Biochemist: The target is a MafI family immunity protein from Streptomyces.

Its sequence: MTVDREALQASWNQTRGHLEAARAHLAGLPDIDLSATLEVLAHDELELAFDCLAELGDDLDLPLSFWKYLDRAAREMRLYSDALHKPHLTAADLCLRHIAAASEQE

The starting design, a 91-residue minibinder: SKKEILEKATEILIAFAKEVTAQVIREYANESDEEITSRIEAIVAEKTDEVIAEIMASGTKVTFNEKIIVKLPVRLATKEITEEKLEERNN

What does the site look like?

Structural biologist: It is mostly helical, with target A36, V40, L48, C52 and L56 offering nonpolar surface among acidic residues such as D33, E39, E45 and E55. The binder's third helix lays F64, I68 and L72 against it, while the second helix touches target P87. Each effect reflects how a model rates a predicted interface, so structures and outcomes are computed, not measured.

Biochemist: What do the binder substitutions L72P and L76V do?

Structural biologist: They are expected to reduce affinity sharply. Binder L72 rests against target E39, V40, H43, E45 and L48, and L76 against target H43 and E45. The variant cannot be placed reliably; proline may disrupt the helix. The starting design remains the current lead.

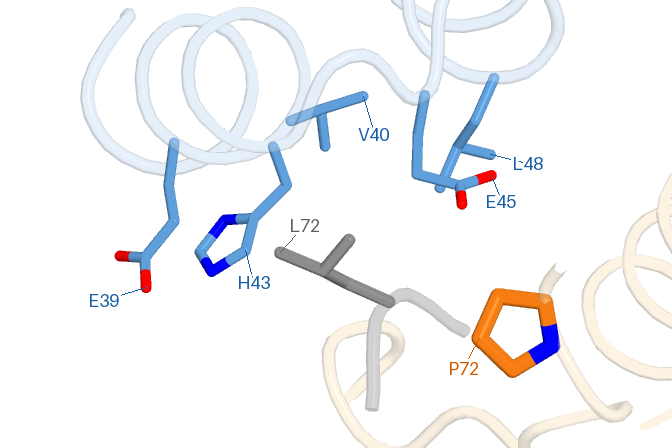
L72P overlaid on the earlier pose near target E39, V40, H43, E45 and L48, with the old side chain gray, the new orange and target residues blue. Only one of the repeated predictions is pictured each time, with dashes for its possible hydrogen bonds; the text goes by what most predictions agree on, which may be fewer bonds.

Biochemist: And S38Y, E46Y and K71I?

Structural biologist: Predicted affinity falls, so they are dropped. The tyrosines reach target L84 and K86, and position 71 still meets target L48, but binder F64 loses target L56. The added contacts apparently don't compensate.

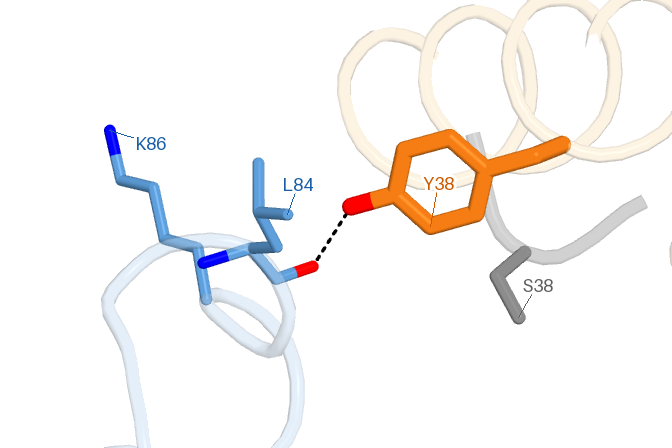
S38Y with target L84 and K86.

Biochemist: What about E19K with I69R?

Structural biologist: This step is expected to enhance affinity greatly, and becomes the current lead. Binder I69 has no lasting contact, whereas arginine hydrogen-bonds to target S35, lies against A36 and forms a salt bridge with E39. That plausibly explains the gain, although E19K, away from the interface in helix one, isn't tested separately.

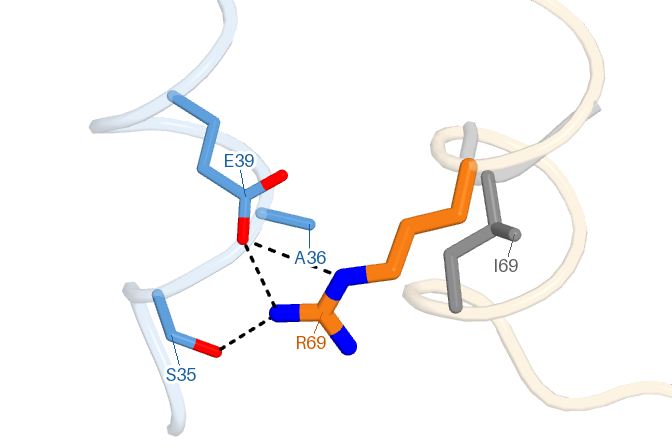
I69R with target S35, A36 and E39.

Biochemist: Building on that, I68M and L76H?

Structural biologist: A large loss of affinity is expected, so neither stays. Binder I68 sits against target A36 and C52, and L76 against target H43 and E45. Their replacements may fit poorly, but no dependable pose shows how.

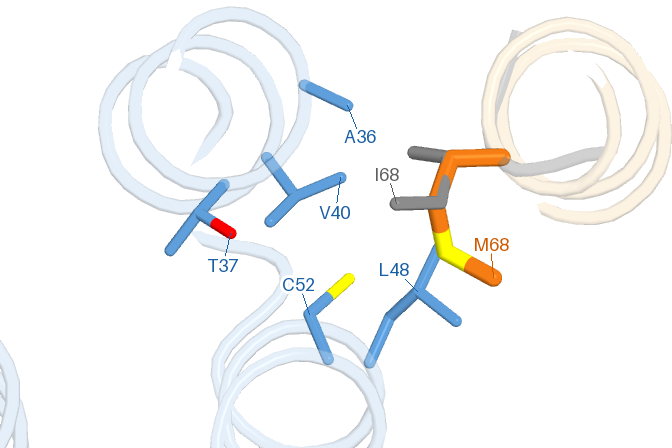
I68M with target A36, V40, L48 and C52.

Biochemist: How do I12E, P73R and R75M fare?

Structural biologist: They are expected to enhance affinity, and all join the current lead. Methionine still touches target E45 but gives up L48 and the salt bridges to E45 and E47. Elsewhere, binder K67 pairs with target E55, N65 hydrogen-bonds to target S35, R69 settles against target E39, and binder E41 no longer lies near the like-charged target E47. Positions 12 and 73 make no steady contact. Removing proline might regularize helix three, but no substitution is isolated.

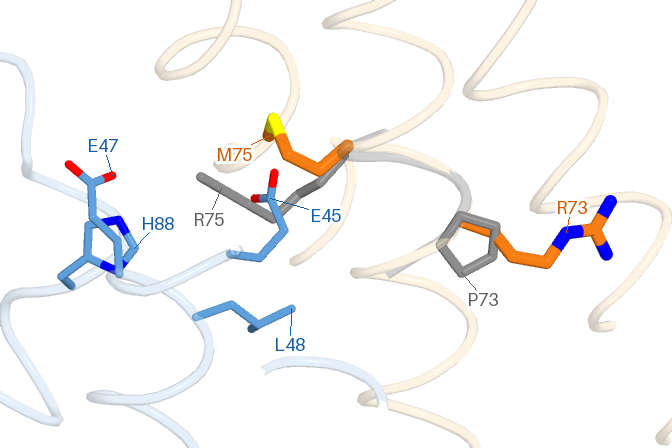
R75M and P73R with target E45, E47, L48 and H88.

Biochemist: What happens with N65S and R69S?

Structural biologist: Expected affinity drops steeply, and the current lead stands. Binder N65's hydrogen bonds to target D33 and S35 disappear, as do all of R69's contacts. Serine is probably too short to reach.

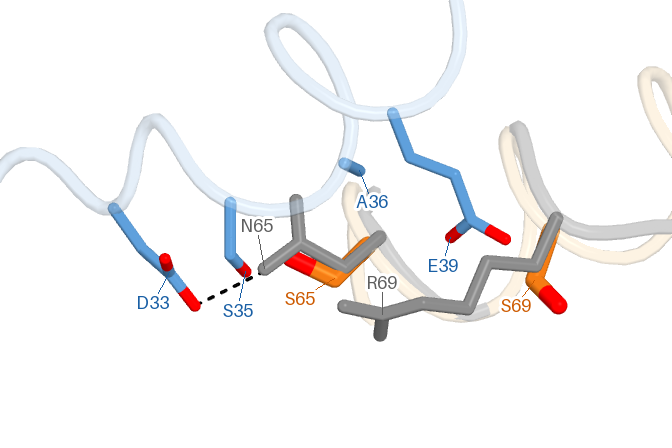
N65S and R69S with target D33, S35, A36 and E39.

Biochemist: And S38V, R69Y and K79L?

Structural biologist: These are expected to reduce affinity and aren't kept. Valine preserves contact with target L84, and tyrosine with target S35 and A36. However, the salt bridges from binder R69 to target E39 and from binder K79 to target E45 vanish, suggesting that those charges matter.

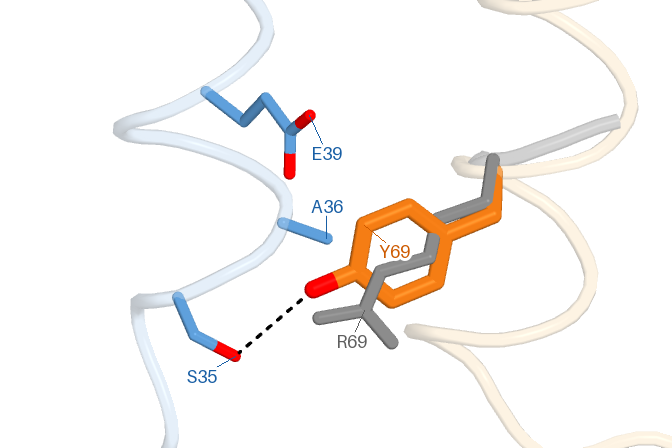
R69Y with target S35, A36 and E39.

Biochemist: What of R69D with L72Y?

Structural biologist: Predicted affinity is much lower, ruling the pair out. No trustworthy pose emerges, so repulsion between aspartate and target E39, or crowding by tyrosine, is only conjecture.

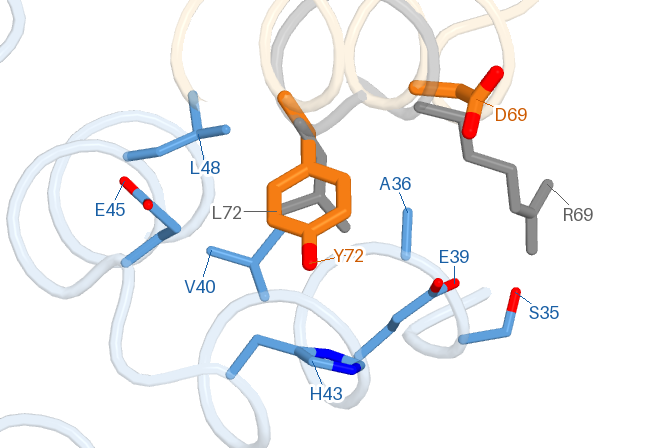
L72Y and R69D with target E39, V40, H43 and L48.

Biochemist: Next, F64L, R69E and M75Q?

Structural biologist: The step is expected to reduce affinity greatly and is discarded. Glutamate puts a negative charge beside target E39, probably turning attraction into repulsion. Leucine loses target C52, and binder N65 loses its bond to target S35. Glutamine still meets target E45, and a new salt bridge from binder K71 to target D51 seems insufficient.

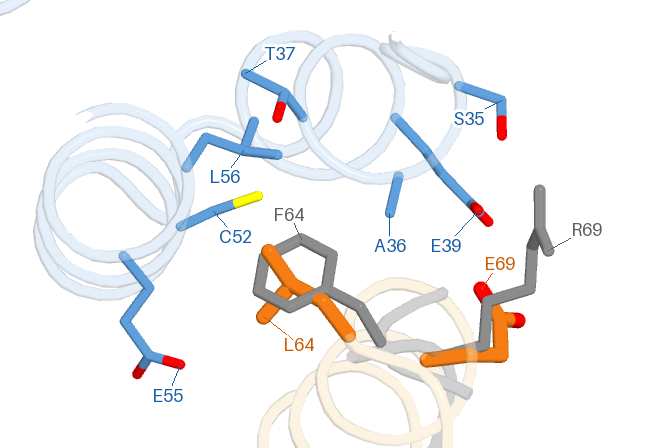
F64L and R69E with target E39, C52, E55 and L56.

Biochemist: And F64L paired with N65E?

Structural biologist: Modelled affinity declines sharply, leaving the current lead unchanged. Leucine again misses target C52. Glutamate hydrogen-bonds to the backbone of target A36 but lies against acidic D33, where neutral asparagine likely fits better. Binder R69 also loses its packing against target E39.

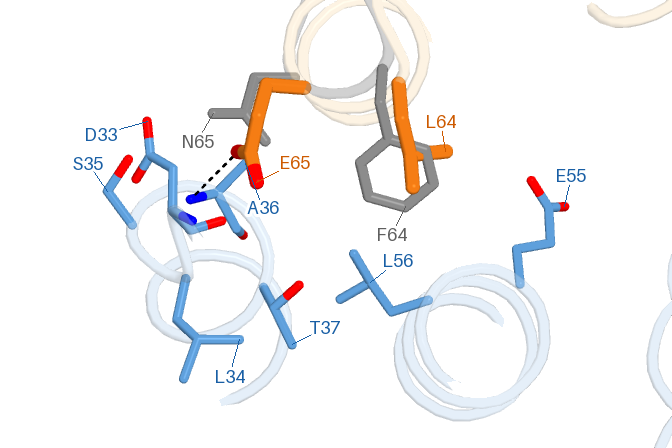
N65E and F64L with target D33, A36, E55 and L56.

Biochemist: What do K67H and K71S do?

Structural biologist: They are expected to reduce affinity substantially, so both lysines stay. Serine still touches target L48, but histidine forfeits the salt bridge to target E55. Binder N65's bond to target S35 and R69's packing against target E39 also go, hinting at wider loosening.

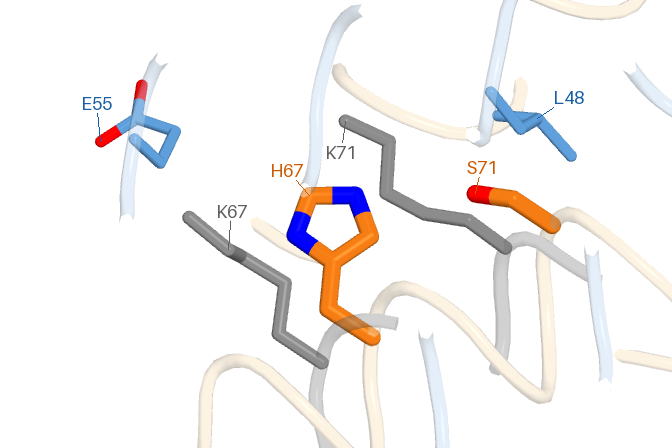
K71S and K67H with target L48 and E55.

Biochemist: On the second helix, S38D and A45R?

Structural biologist: Much weaker binding is predicted, and neither is retained. In the current lead, S38 touches target L84 and A45 touches target P87. Both contacts disappear and the binder shifts, perhaps because this nonpolar patch suits uncharged side chains.

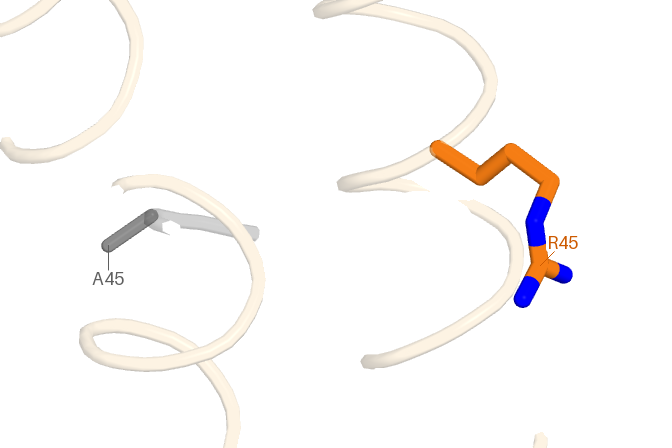
A45R, with the earlier binder overlaid on the new pose.

Biochemist: How about A42E, F64K and M75R?

Structural biologist: Together they are expected to reduce affinity strongly, so they are set aside. Lysine trades phenylalanine's packing against target C52, E55 and L56 for a salt bridge to D59, probably a poor exchange. Position 42 moves from target L84 to P87, while arginine regains its bridges to target E45 and E47.

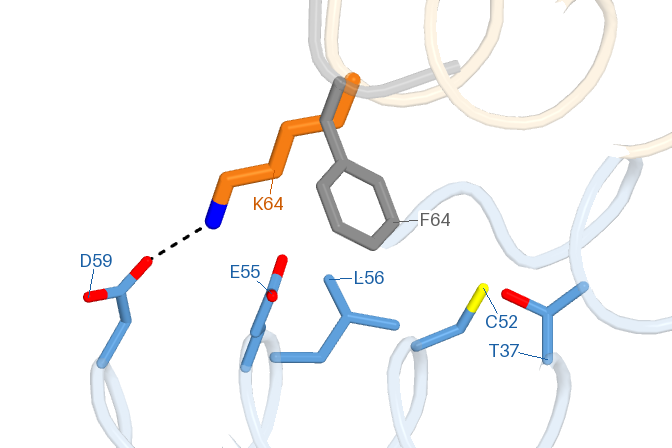
F64K with target C52, E55, L56 and D59.

Biochemist: What comes of K71R and L72M?

Structural biologist: This pair is expected to reduce affinity, and the current lead holds. Arginine keeps target L48 and adds salt bridges to target D51 and E55. Methionine still meets target E39, V40 and H43 but loses E45 and L48. Leucine's branched shape may be worth more than the added charge pairs.

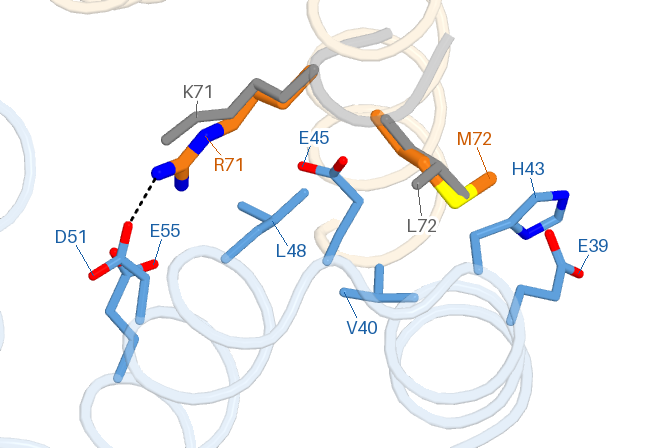
L72M and K71R with target V40, H43, E45, L48, D51 and E55.

Biochemist: And I55V, F64K and M75R?

Structural biologist: Expected affinity is below the current lead's, and nothing carries forward. Lysine again swaps the ring's packing for a salt bridge to target D59. Arginine bridges to target E45 and E47 and touches L48, while binder position 55 stays off the interface. Binder K67 loses target E55, and binder E41 again approaches target E47, which may offset the new bridges.

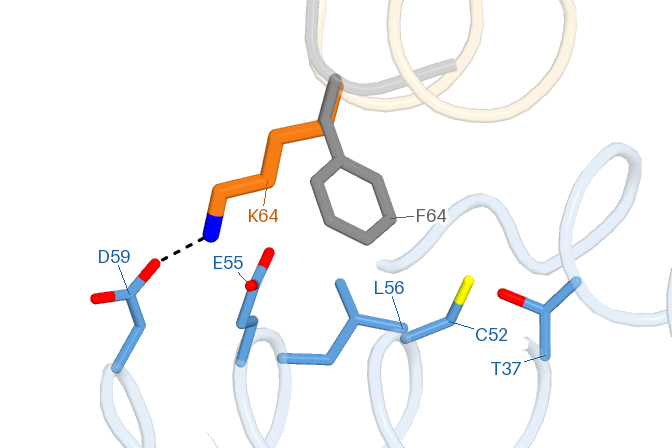
F64K with target C52, E55, L56 and D59.

Biochemist: How do F64A, K67Y and I68W fare?

Structural biologist: They are expected to reduce affinity severely, and none is adopted. Tryptophan spreads over target L48, D51, C52 and E55 but leaves A36, while positions 64 and 67 lose their hold on the target. Binder N65 gains a hydrogen bond to the backbone of target A36, but binder E41 nears acidic target E47. A bigger ring at 68 apparently cannot replace the lost packing and salt bridge.

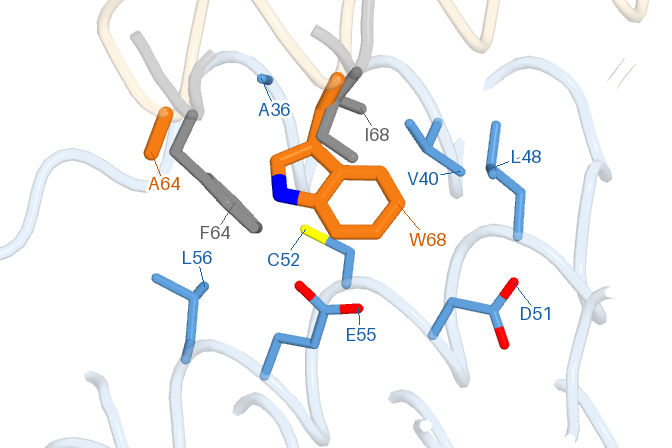
I68W and F64A with target A36, L48, D51, C52, E55 and L56.

Biochemist: What about S38R with F64K?

Structural biologist: A steep fall in affinity is predicted, so both are left out. Arginine only grazes target L84, and lysine scarcely reaches target E55, L56 and D59. Charged side chains seem poorly matched to these two leucine-containing patches.

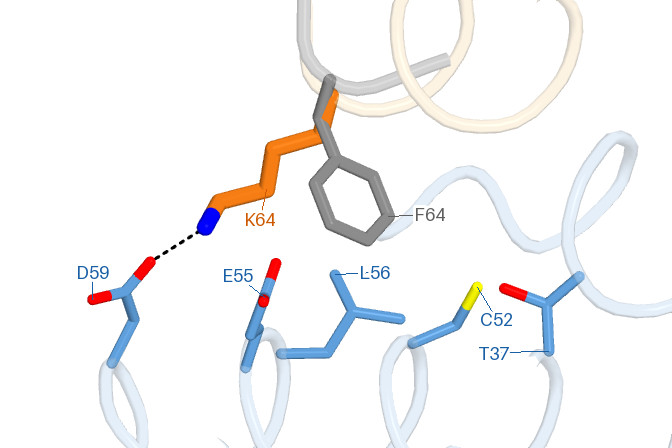
F64K with target C52, E55, L56 and D59.

Biochemist: Which design comes out best?

Structural biologist: The one carrying I12E, E19K, I69R, P73R and R75M. Together these are expected to enhance affinity greatly over the start, and the interface is predicted with confidence.

Its sequence: SKKEILEKATEELIAFAKKVTAQVIREYANESDEEITSRIEAIVAEKTDEVIAEIMASGTKVTFNEKIRVKLRVMLATKEITEEKLEERNN

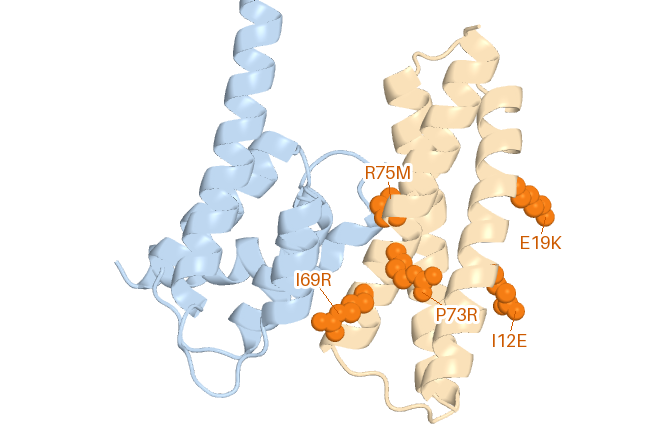
The final complex, with the target pale blue, the binder pale orange and the substituted side chains as orange spheres.

Biochemist: So what does this target want from a binder?

Structural biologist: The predictions favor a helix with a nonpolar stripe flanked by positive charges, though grouped substitutions leave each position's share uncertain. On the binder, the stripe is an aromatic F64 and aliphatic I68, L72 and L76. Binder R69, K67 and K79 pair with target E39, E55 and E45, respectively, and neutral N65 hydrogen-bonds to target D33 and S35. Binder K71 and M75 add packing, while small S38, A42 and A45 lie against target L84 and P87. The predictions disfavor acids at binder 65 or 69, proline at 72, losing the ring at 64, and charges facing target L84 and P87. Extra salt bridges don't appear to repay lost nonpolar packing.